# Sequence changes in a nanobody modelled against a phage protein

Target, a phage protein or possibly one domain of it: MLFMEQIKLSVCGADIVFEPNQTAYNKLINEMAMDNKVAPANNYLMRIVTPETKEALVDVLKRPGAALQLVSKVNDIYAPELEIEVKN

Starting nanobody binder, numbered sequentially along the chain: QVQLQESGGGLVQAGGSLRLSCTTSGRTFGLFLNSWFRQAPGEEREFVGAILKINGRTYYADSVKGRFTISRDNAKNTFYLQMNSLKTEDTAVYYCAADKYVSTEDKESAFAYWGQGTQVTVSS

A model of the two together, with the target as the first chain:
Amino acid sequence: MLFMEQIKLSVCGADIVFEPNQTAYNKLINEMAMDNKVAPANNYLMRIVTPETKEALVDVLKRPGAALQLVSKVNDIYAPELEIEVKN
Amino acid sequence: QVQLQESGGGLVQAGGSLRLSCTTSGRTFGLFLNSWFRQAPGEEREFVGAILKINGRTYYADSVKGRFTISRDNAKNTFYLQMNSLKTEDTAVYYCAADKYVSTEDKESAFAYWGQGTQVTVSS
């Protein structure tokens, strides 16, 4: 059993906690497109936020640009860029 | 405070190839779309192509589709424009751009950050 990663962020003075998972992450990746970014971002965050901090998330999401900024920060932690080299 | 810097422009013969680089520095979280635009003298800046950071999807203007390729170097905060089969009409100043916030459009007005530009000249 792998550790379930909790990501705690302080956002505009409120604590918001996320528990990302592969199913939610894959859905975000598959839905995101150049002309469809905000709705997939919102849906992803709502799927992974802890129930205890969901109301704080909803309030923060009323701010323009909040969803994409939060997704970017969550994914920098949950799905960081891998260091990949080709071996000879 | 995001800064973008293009490099790799120059003079190339028609039919040739050139690779442009765009290096991003500063605070980069919240950036989702990296794009290339170009502007020929006396013309409006036009979209060339884009790459989504999150899934690597690429988008191209019809005029360059099949000839140009956008990619990212995950480790270097750098994305590229590989230009093949160049034509004299590809001559322009090329700009890289990045969005800042929510964007529902691929038009230049949706991008908050721009590079200084690099000249590409295609001679016959």
């Amino acid at each position: 059993m792998l550790f379930m990663e909790q990501i705690k962020l302080s956002v505009c003075g409120a604590d918001i906690v996320f528990e990302p998972n592969q199913t939610a992450y894959n859905k975000l990746i598959n839905e995101m497109a150049m002309d469809n970014k905000v709705a997939p971002a919102n849906n992803y965050l709502m799927r992974i936020v802890t129930p205890e901090t969901k109301e704080a998330l909803v309030d923060v999401l009323k701010r323009p640009g909040a969803a994409l900024q939060l997704v970017s920060k969550v994914n920098d932690i949950y799905a960081p860029e891998l260091e990949i080299e080709v071996k000879n | 405070q995001v800064q973008l810097q293009e490099s790799g422009g120059g003079l190339v013969q028609a039919g040739g190839s050139l690779r442009l680089s765009c290096t991003t520095s500063g605070r980069t979280f919240g950036l989702f779309l990296n794009s290339w635009f170009r502007q020929a003298p006396g013309e409006e800046r036009e979209f060339v192509g884009a790459i989504l950071k999150i899934n690597g999807r690429t988008y191209y203007a019809d005029s360059v589709k099949g000839r140009f390729t956008i990619s990212r170097d995950n480790a270097k905060n750098t994305f590229y424009l590989q230009m093949n089969s160049l034509k004299t009409e590809d001559t322009a100043v090329y700009y890289c751009a990045a969005d800042k916030y929510v964007s529902t459009e691929d038009k230049e007005s949706a991008f908050a950050y721009w590079g200084q530009g690099t000249q590409v000249t295609v001679s016959s």

All structures, and the effect of each change, are inferred from computation rather than measured.

## 1. L31T+N55F+D99Y

Against the target, L31T+N55F+D99Y is predicted to make a far worse binder, and the starting sequence remains the working design. Binder N55, in CDR2, hydrogen-bonds to the backbone of target I29 and M32, while binder L31 and D99 make no lasting contact. Phenylalanine cannot form those side-chain bonds, which may contribute, but the variant cannot be placed reliably on the target.

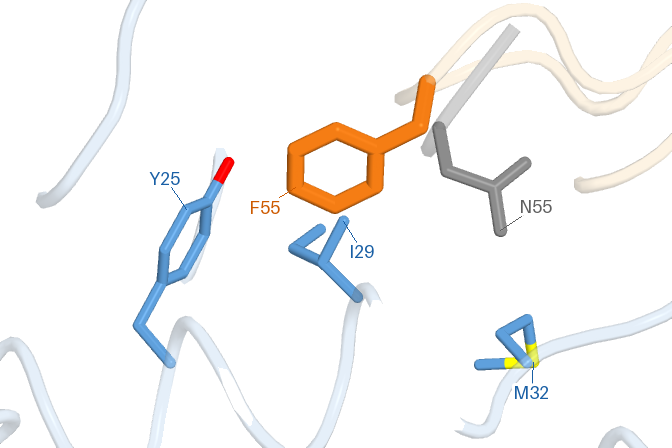
N55F is overlaid on the earlier design's pose near target Y25, I29 and M32, with the old side chain gray, the new one orange and target residues blue. The close-ups each come from a single predicted structure, whose polar contacts are dashed; a bond that most other predictions lack is treated as absent in the text.

## 2. I54M+R57W

Applied to the working design, I54M+R57W is expected to disfavor binding and is not kept. In CDR2, I54 rests against target L28, I29 and M32, and R57 hydrogen-bonds to the backbone of target N30 and M32. The new contacts are uncertain, although tryptophan seems unlikely to match arginine's reach and hydrogen bonding.

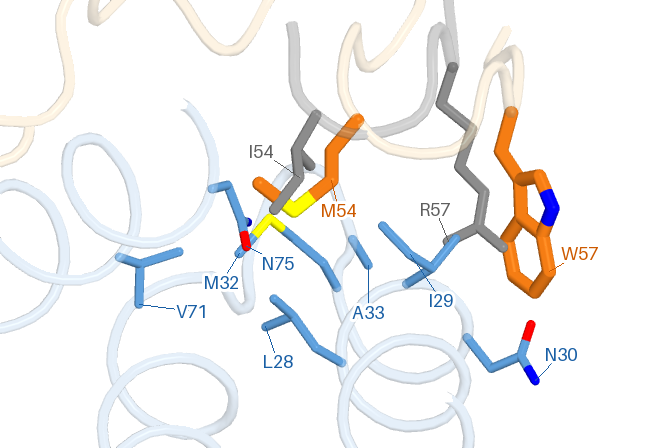
I54M+R57W is shown with target L28, I29, N30 and M32.

## 3. T104S+F111Y

For T104S+F111Y, predicted binding is essentially unchanged, so the working design stands. In CDR3, T104 only grazes target D35, whereas S104 packs against it and hydrogen-bonds to its backbone. Binder position 111 has no steady contact with either side chain. The gain may be offset elsewhere, as binder F29 and N74 lose their packing against target Q69 and E81, respectively.

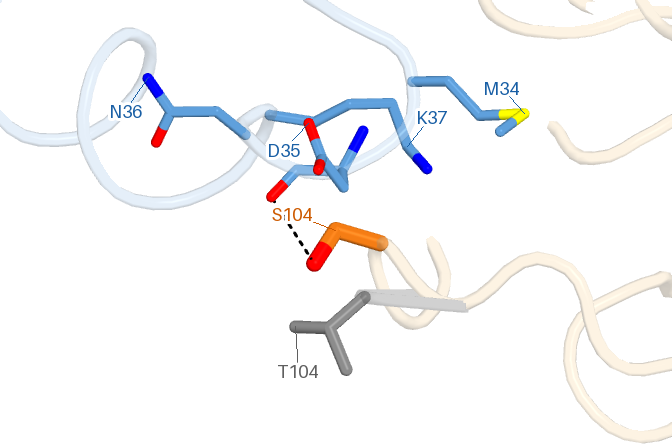
T104S is shown with target M34, D35, N36 and K37.

## 4. Y59W+S103I

Modelling places Y59W+S103I below the working design, and it is dropped. Binder Y59, in CDR2, packs against target M34 and hydrogen-bonds to its backbone, while binder S103 has no consistent partner. No dependable complex emerges. One possibility is that tryptophan, larger and lacking the hydroxyl, cannot fill both of tyrosine's roles.

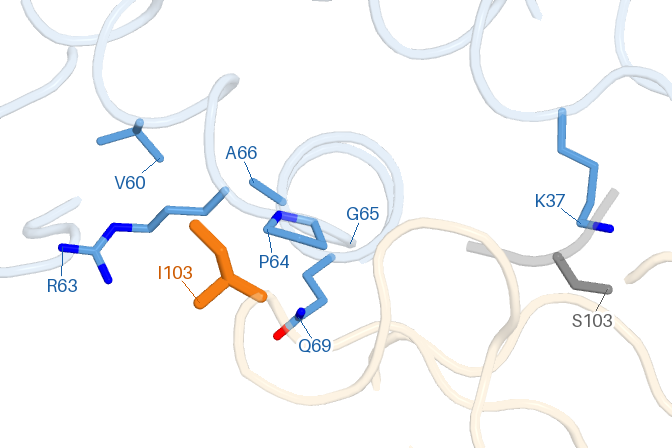
S103I is overlaid on the earlier design's pose near target K37, G65 and Q69.

## 5. G30H+D106L

If G30H+D106L is introduced, the predicted result is a large impairment, so neither change is kept. The backbone of binder G30, in CDR1, hydrogen-bonds to target S72, and binder D106 makes no stable contact. Histidine could crowd this close approach or alter a loop shape that glycine permits, but the variant's placement is unresolved.

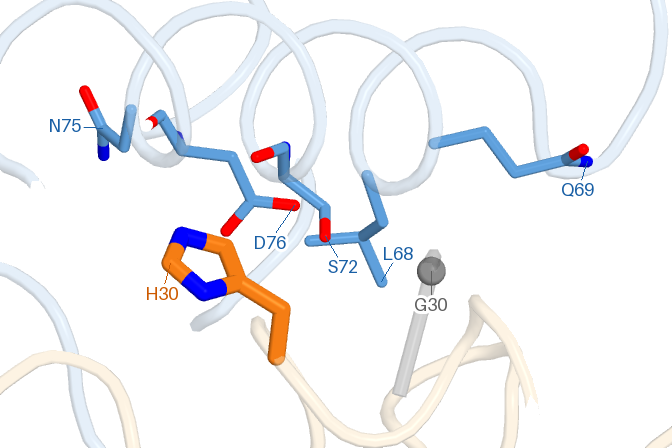
G30H is overlaid on the earlier design's pose near target Q69, S72 and D76.

## 6. F29S+L31T+F32Y

With F29S+L31T+F32Y, the binder is predicted to rank far above the working design, and replaces it. In CDR1, F32 lies against target M32, L68, V71 and S72. Its replacement, Y32, packs against target M32, K37 and L68 and adds hydrogen bonds to the backbone of L68 and S72, so tyrosine plausibly suits a greasy patch edged by polar backbone groups.

Binder S29 gives up F29's packing against target Q69, and its backbone takes over from binder G30 in bonding to target S72. Binder position 31 still has no steady contact. The gain cannot be assigned to any one change.

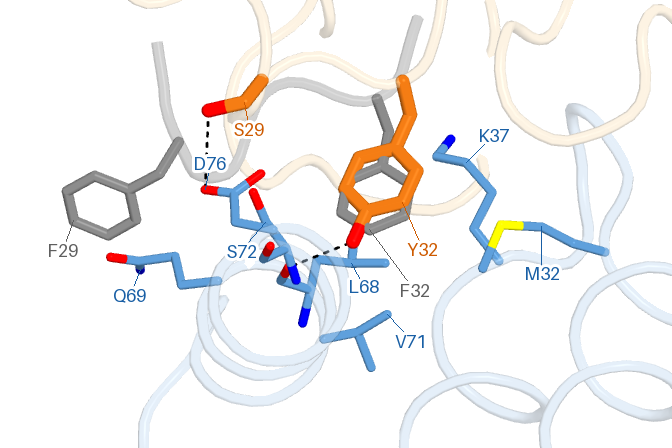
F29S+F32Y is shown with target M32, K37, L68, Q69 and S72.

## 7. N55L+Y59L

N55L+Y59L makes for a much poorer predicted binder and is set aside. Binder N55 and Y59 hydrogen-bond to the target backbone, the former at I29 and M32 and the latter at M34. The variant has no reliable placement, perhaps because leucine's side chain offers packing but no hydrogen bonds.

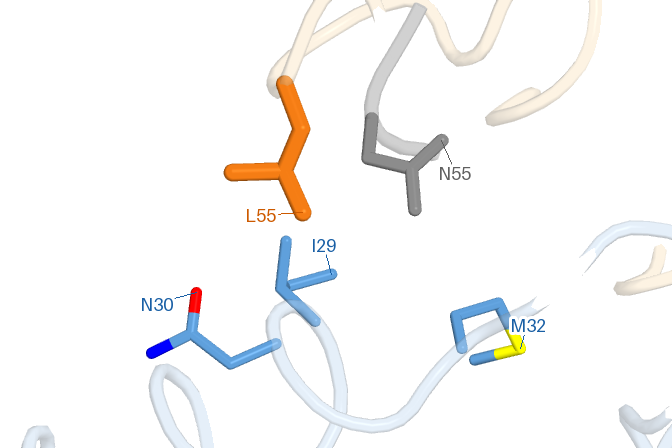
N55L is shown with target I29, N30 and M32.

## 8. A50L+S103E

Applied to the working design, A50L+S103E strongly disfavors modelled binding and is discarded. Binder L50 packs against target M34, which alanine hardly reaches. Binder E103 hydrogen-bonds to the backbone of target K37 and V38 and rests against V38. Binder Y101 and K107 also gain packing, but L33 and F47 lose their contact with target M34. The larger leucine may displace these established partners, at a cost the added contacts do not repay.

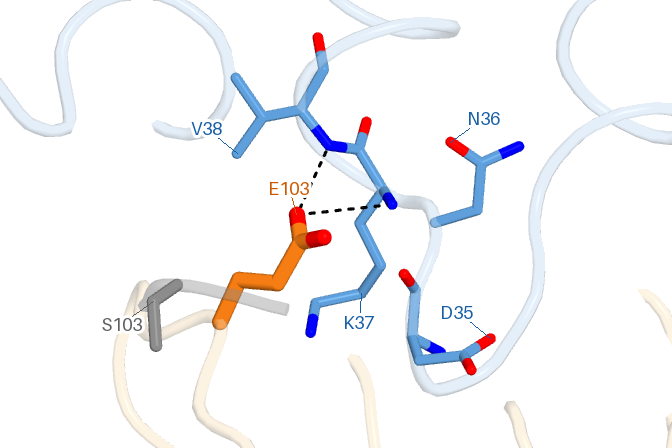
S103E is shown with target D35, N36, K37 and V38.

## 9. G56S+Y101G

The computed effect of G56S+Y101G is an increase in binding, and both changes are carried forward. Binder position 56 has no steady contact before or after. In CDR3, Y101 packs against target G65 and Q69, whereas G101 only brushes them and L68. Elsewhere, binder V102 now packs against target Q69, framework R72 forms a salt bridge with target E81, and framework N74 hydrogen-bonds to the backbone of target L82. Removing the ring may let the binder settle into a better fit, though that change is not tested alone.

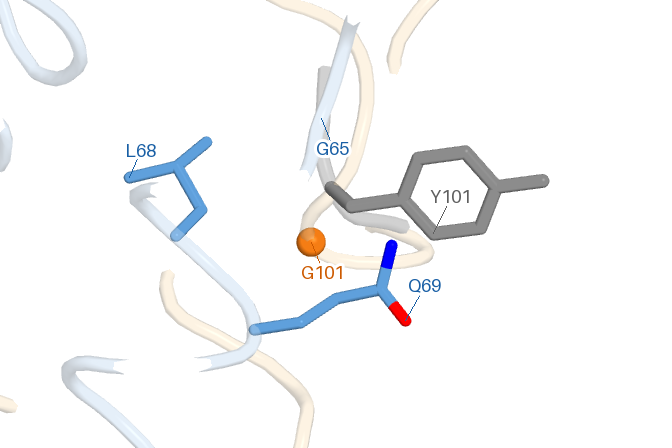
Y101G is shown with target G65, L68 and Q69.

## 10. T104S+D106Y

Prediction places T104S+D106Y above the working design, and it takes over that role. Binder T104 at this stage packs against target V38, while S104 hydrogen-bonds to the backbone of target K37 and V38. Binder Y106 lies against target M34 and D35, where aspartate had no lasting contact, and the backbone of binder S103 gains a bond to target K37. Tyrosine offers methionine a broad surface and removes a negative charge near D35, although either change could be responsible.

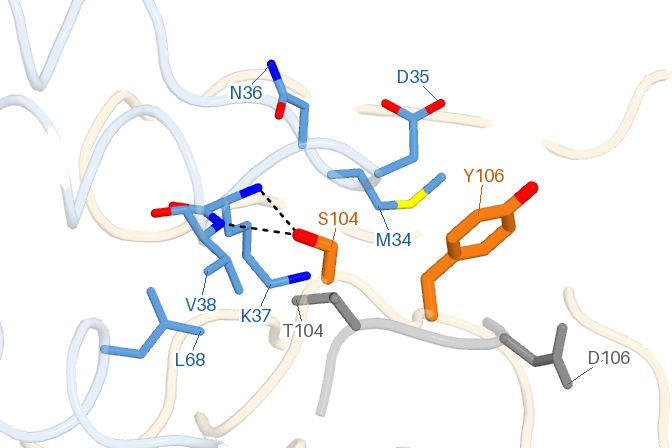
T104S+D106Y is shown with target M34, D35, K37 and V38.

## 11. L52A+G101L

If L52A+G101L is introduced, binding is expected to suffer greatly, so the working design is retained. Binder L52 covers target M32 and A33, while binder G101 skims target L68 and Q69. Alanine may leave a gap and leucine may crowd CDR3, but the modelled complex is too uncertain to tell.

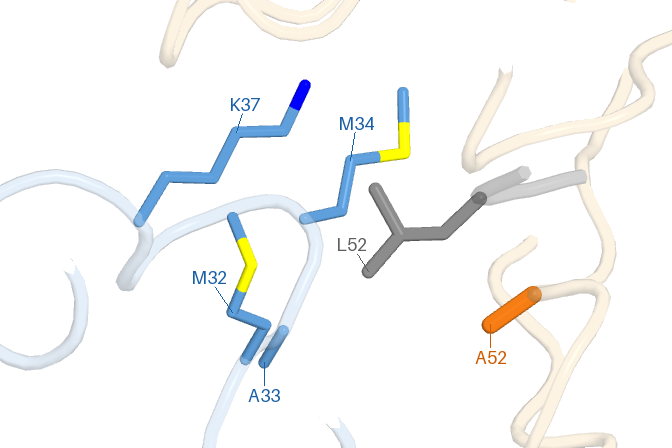
L52A is shown with target M32, A33, M34 and K37.

## 12. V102S+S103G

With V102S+S103G, the binder is predicted to rank below the working design, which stays in place. Binder V102 packs against target Q69, whereas S102 only lightly touches target V38, G65 and L68. Binder G103 keeps the backbone bond to target K37. Reduced packing and a more flexible loop are both plausible costs.

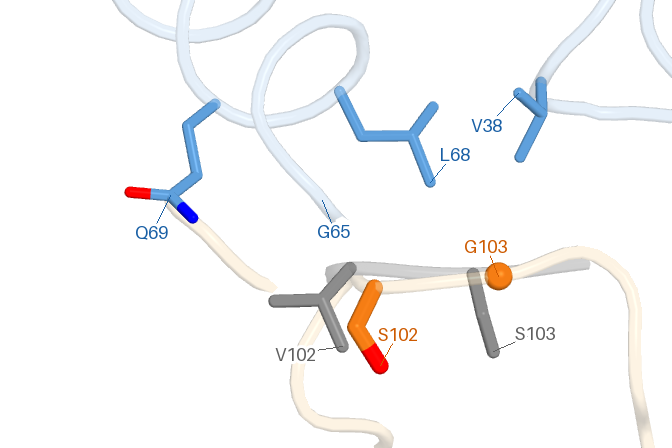
V102S+S103G is shown with target V38, G65, L68 and Q69.

## 13. S103V+Y106R

Against the target, S103V+Y106R makes for a far weaker modelled binder and is not adopted. Binder V103 preserves the backbone bond to target K37. Binder R106 still packs against target M34 and exchanges tyrosine's packing against target D35 for a salt bridge. These contacts do not explain so large a decline.

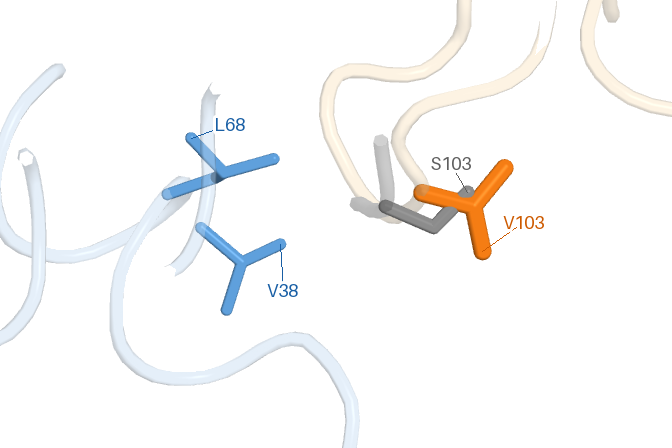
S103V is shown with target V38 and L68.

## 14. L33Q+D99M

Applied to the working design, L33Q+D99M is predicted to disfavor binding heavily and is dropped. Binder L33 sits against target M34, and binder D99 scarcely reaches target K37. Polar glutamine may be a poorer neighbor for methionine, though the variant's contacts cannot be established.

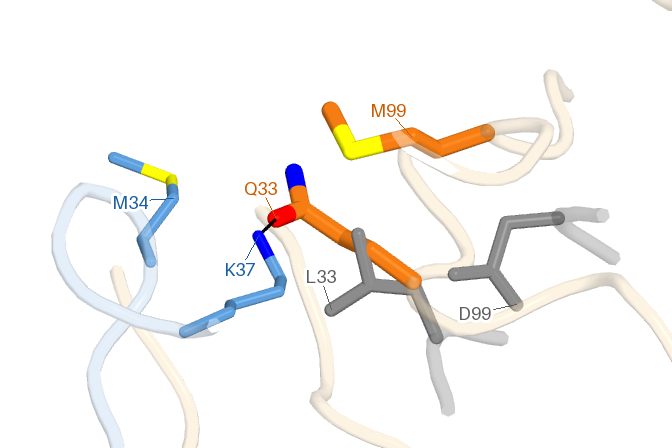
L33Q+D99M is shown with target M34 and K37.

## 15. I54V+Y59L+S104Q

For I54V+Y59L+S104Q, the prediction is a large decrease in binding, and none of the changes is kept. The shorter binder V54 retains target I29 and M32 but loses L28. Binder L59 still packs against target M34 but loses the backbone bond and the contact with A33. Binder Q104 bonds to target K37 through its own backbone and packs against V38, in place of serine's bonds to the backbone of both.

Binder A50 and L52 gain packing, while F47 leaves target M34. Several small losses may add up.

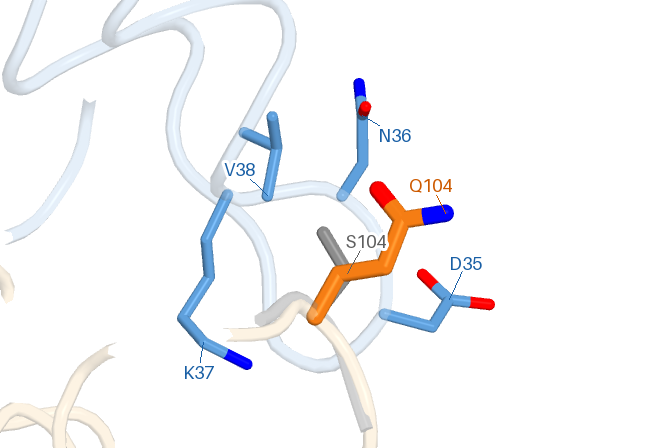
S104Q is shown with target D35, N36, K37 and V38.

## 16. L33I+N55G+Y106D

Modelling puts L33I+N55G+Y106D far below the working design, which is retained. The changes reshape binder L33 beside target M34, remove the amide that bonds to target I29 and M32, and replace the ring against target M34 and D35 with an acid. Any of these could matter, and the variant finds no trustworthy position on the target.

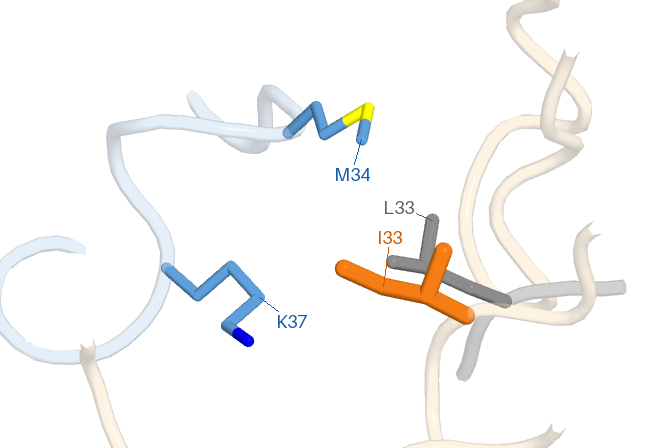
L33I is shown with target M34 and K37.

## 17. S29L+G101Y

If S29L+G101Y is introduced, the expected result is severely impaired binding, and the variant is not kept. Binder L29 packs against target D76 but lacks S29's backbone bond to target S72. Binder Y101 again meets target Q69, while binder V102 loses that contact. This fits the idea that bulk at binder position 101 competes with its neighbor, without isolating it as the cause.

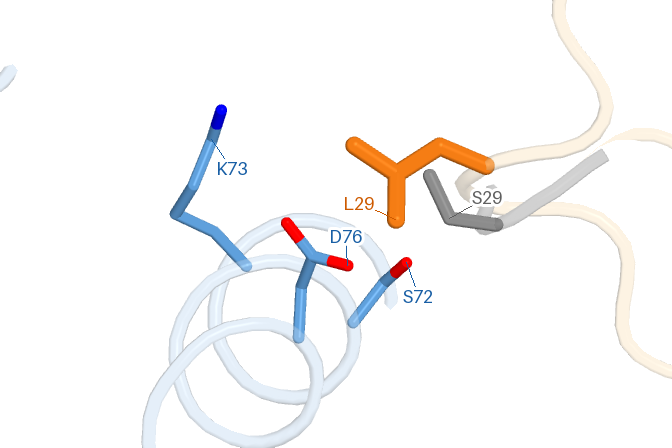
S29L is shown with target S72, K73 and D76.

## Final design and target preferences

The best design carries F29S+L31T+F32Y+G56S+Y101G+T104S+D106Y, from variants 6, 9 and 10. It is predicted to bind far better than the starting design, and its interface is modelled with confidence.

Final sequence: QVQLQESGGGLVQAGGSLRLSCTTSGRTSGTYLNSWFRQAPGEEREFVGAILKINSRTYYADSVKGRFTISRDNAKNTFYLQMNSLKTEDTAVYYCAADKGVSSEYKESAFAYWGQGTQVTVSS

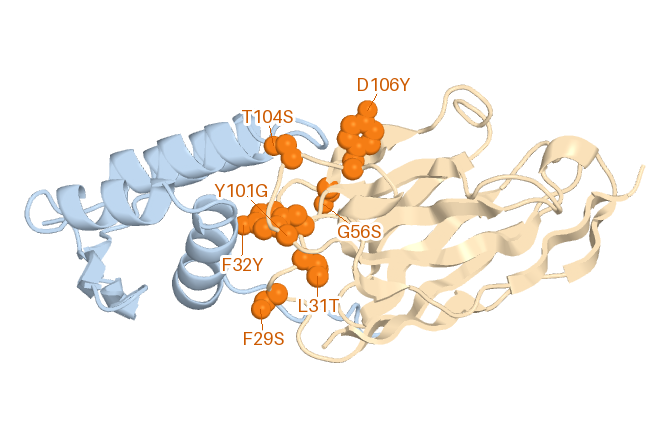
The final complex is shown with the target pale blue, the binder pale orange and side chains that differ from the start as orange spheres.

The predictions favor a binder that covers the hydrophobic side chains between target L28 and V38 while hydrogen-bonding to the backbone there. Nonpolar or aromatic binder residues L33, F47, Y59 and Y106 surround target M34, and binder Y32, L52 and I54 pack around target M32. Bonds to this backbone come from polar groups on binder N55, R57, Y59 and S104, with the backbone of S103 also engaging target K37.

Along the target helix containing L68 and S72, the predictions favor tyrosine at binder position 32, small residues at 29 and 101, and valine at 102. Framework R72 and N74 extend the interface to target E81 and L82. Binder R27 remains near the like-charged target K73, a possible liability that no variant tests.

The predictions disfavor variants that strip hydrogen-bonding groups from binder positions 55, 57 or 59, shrink 52 or 54, add bulk at 30, 50 or 101, or put a polar residue at 33 or a charged one at 106. Because every variant combines changes, each of these positional preferences is an inference.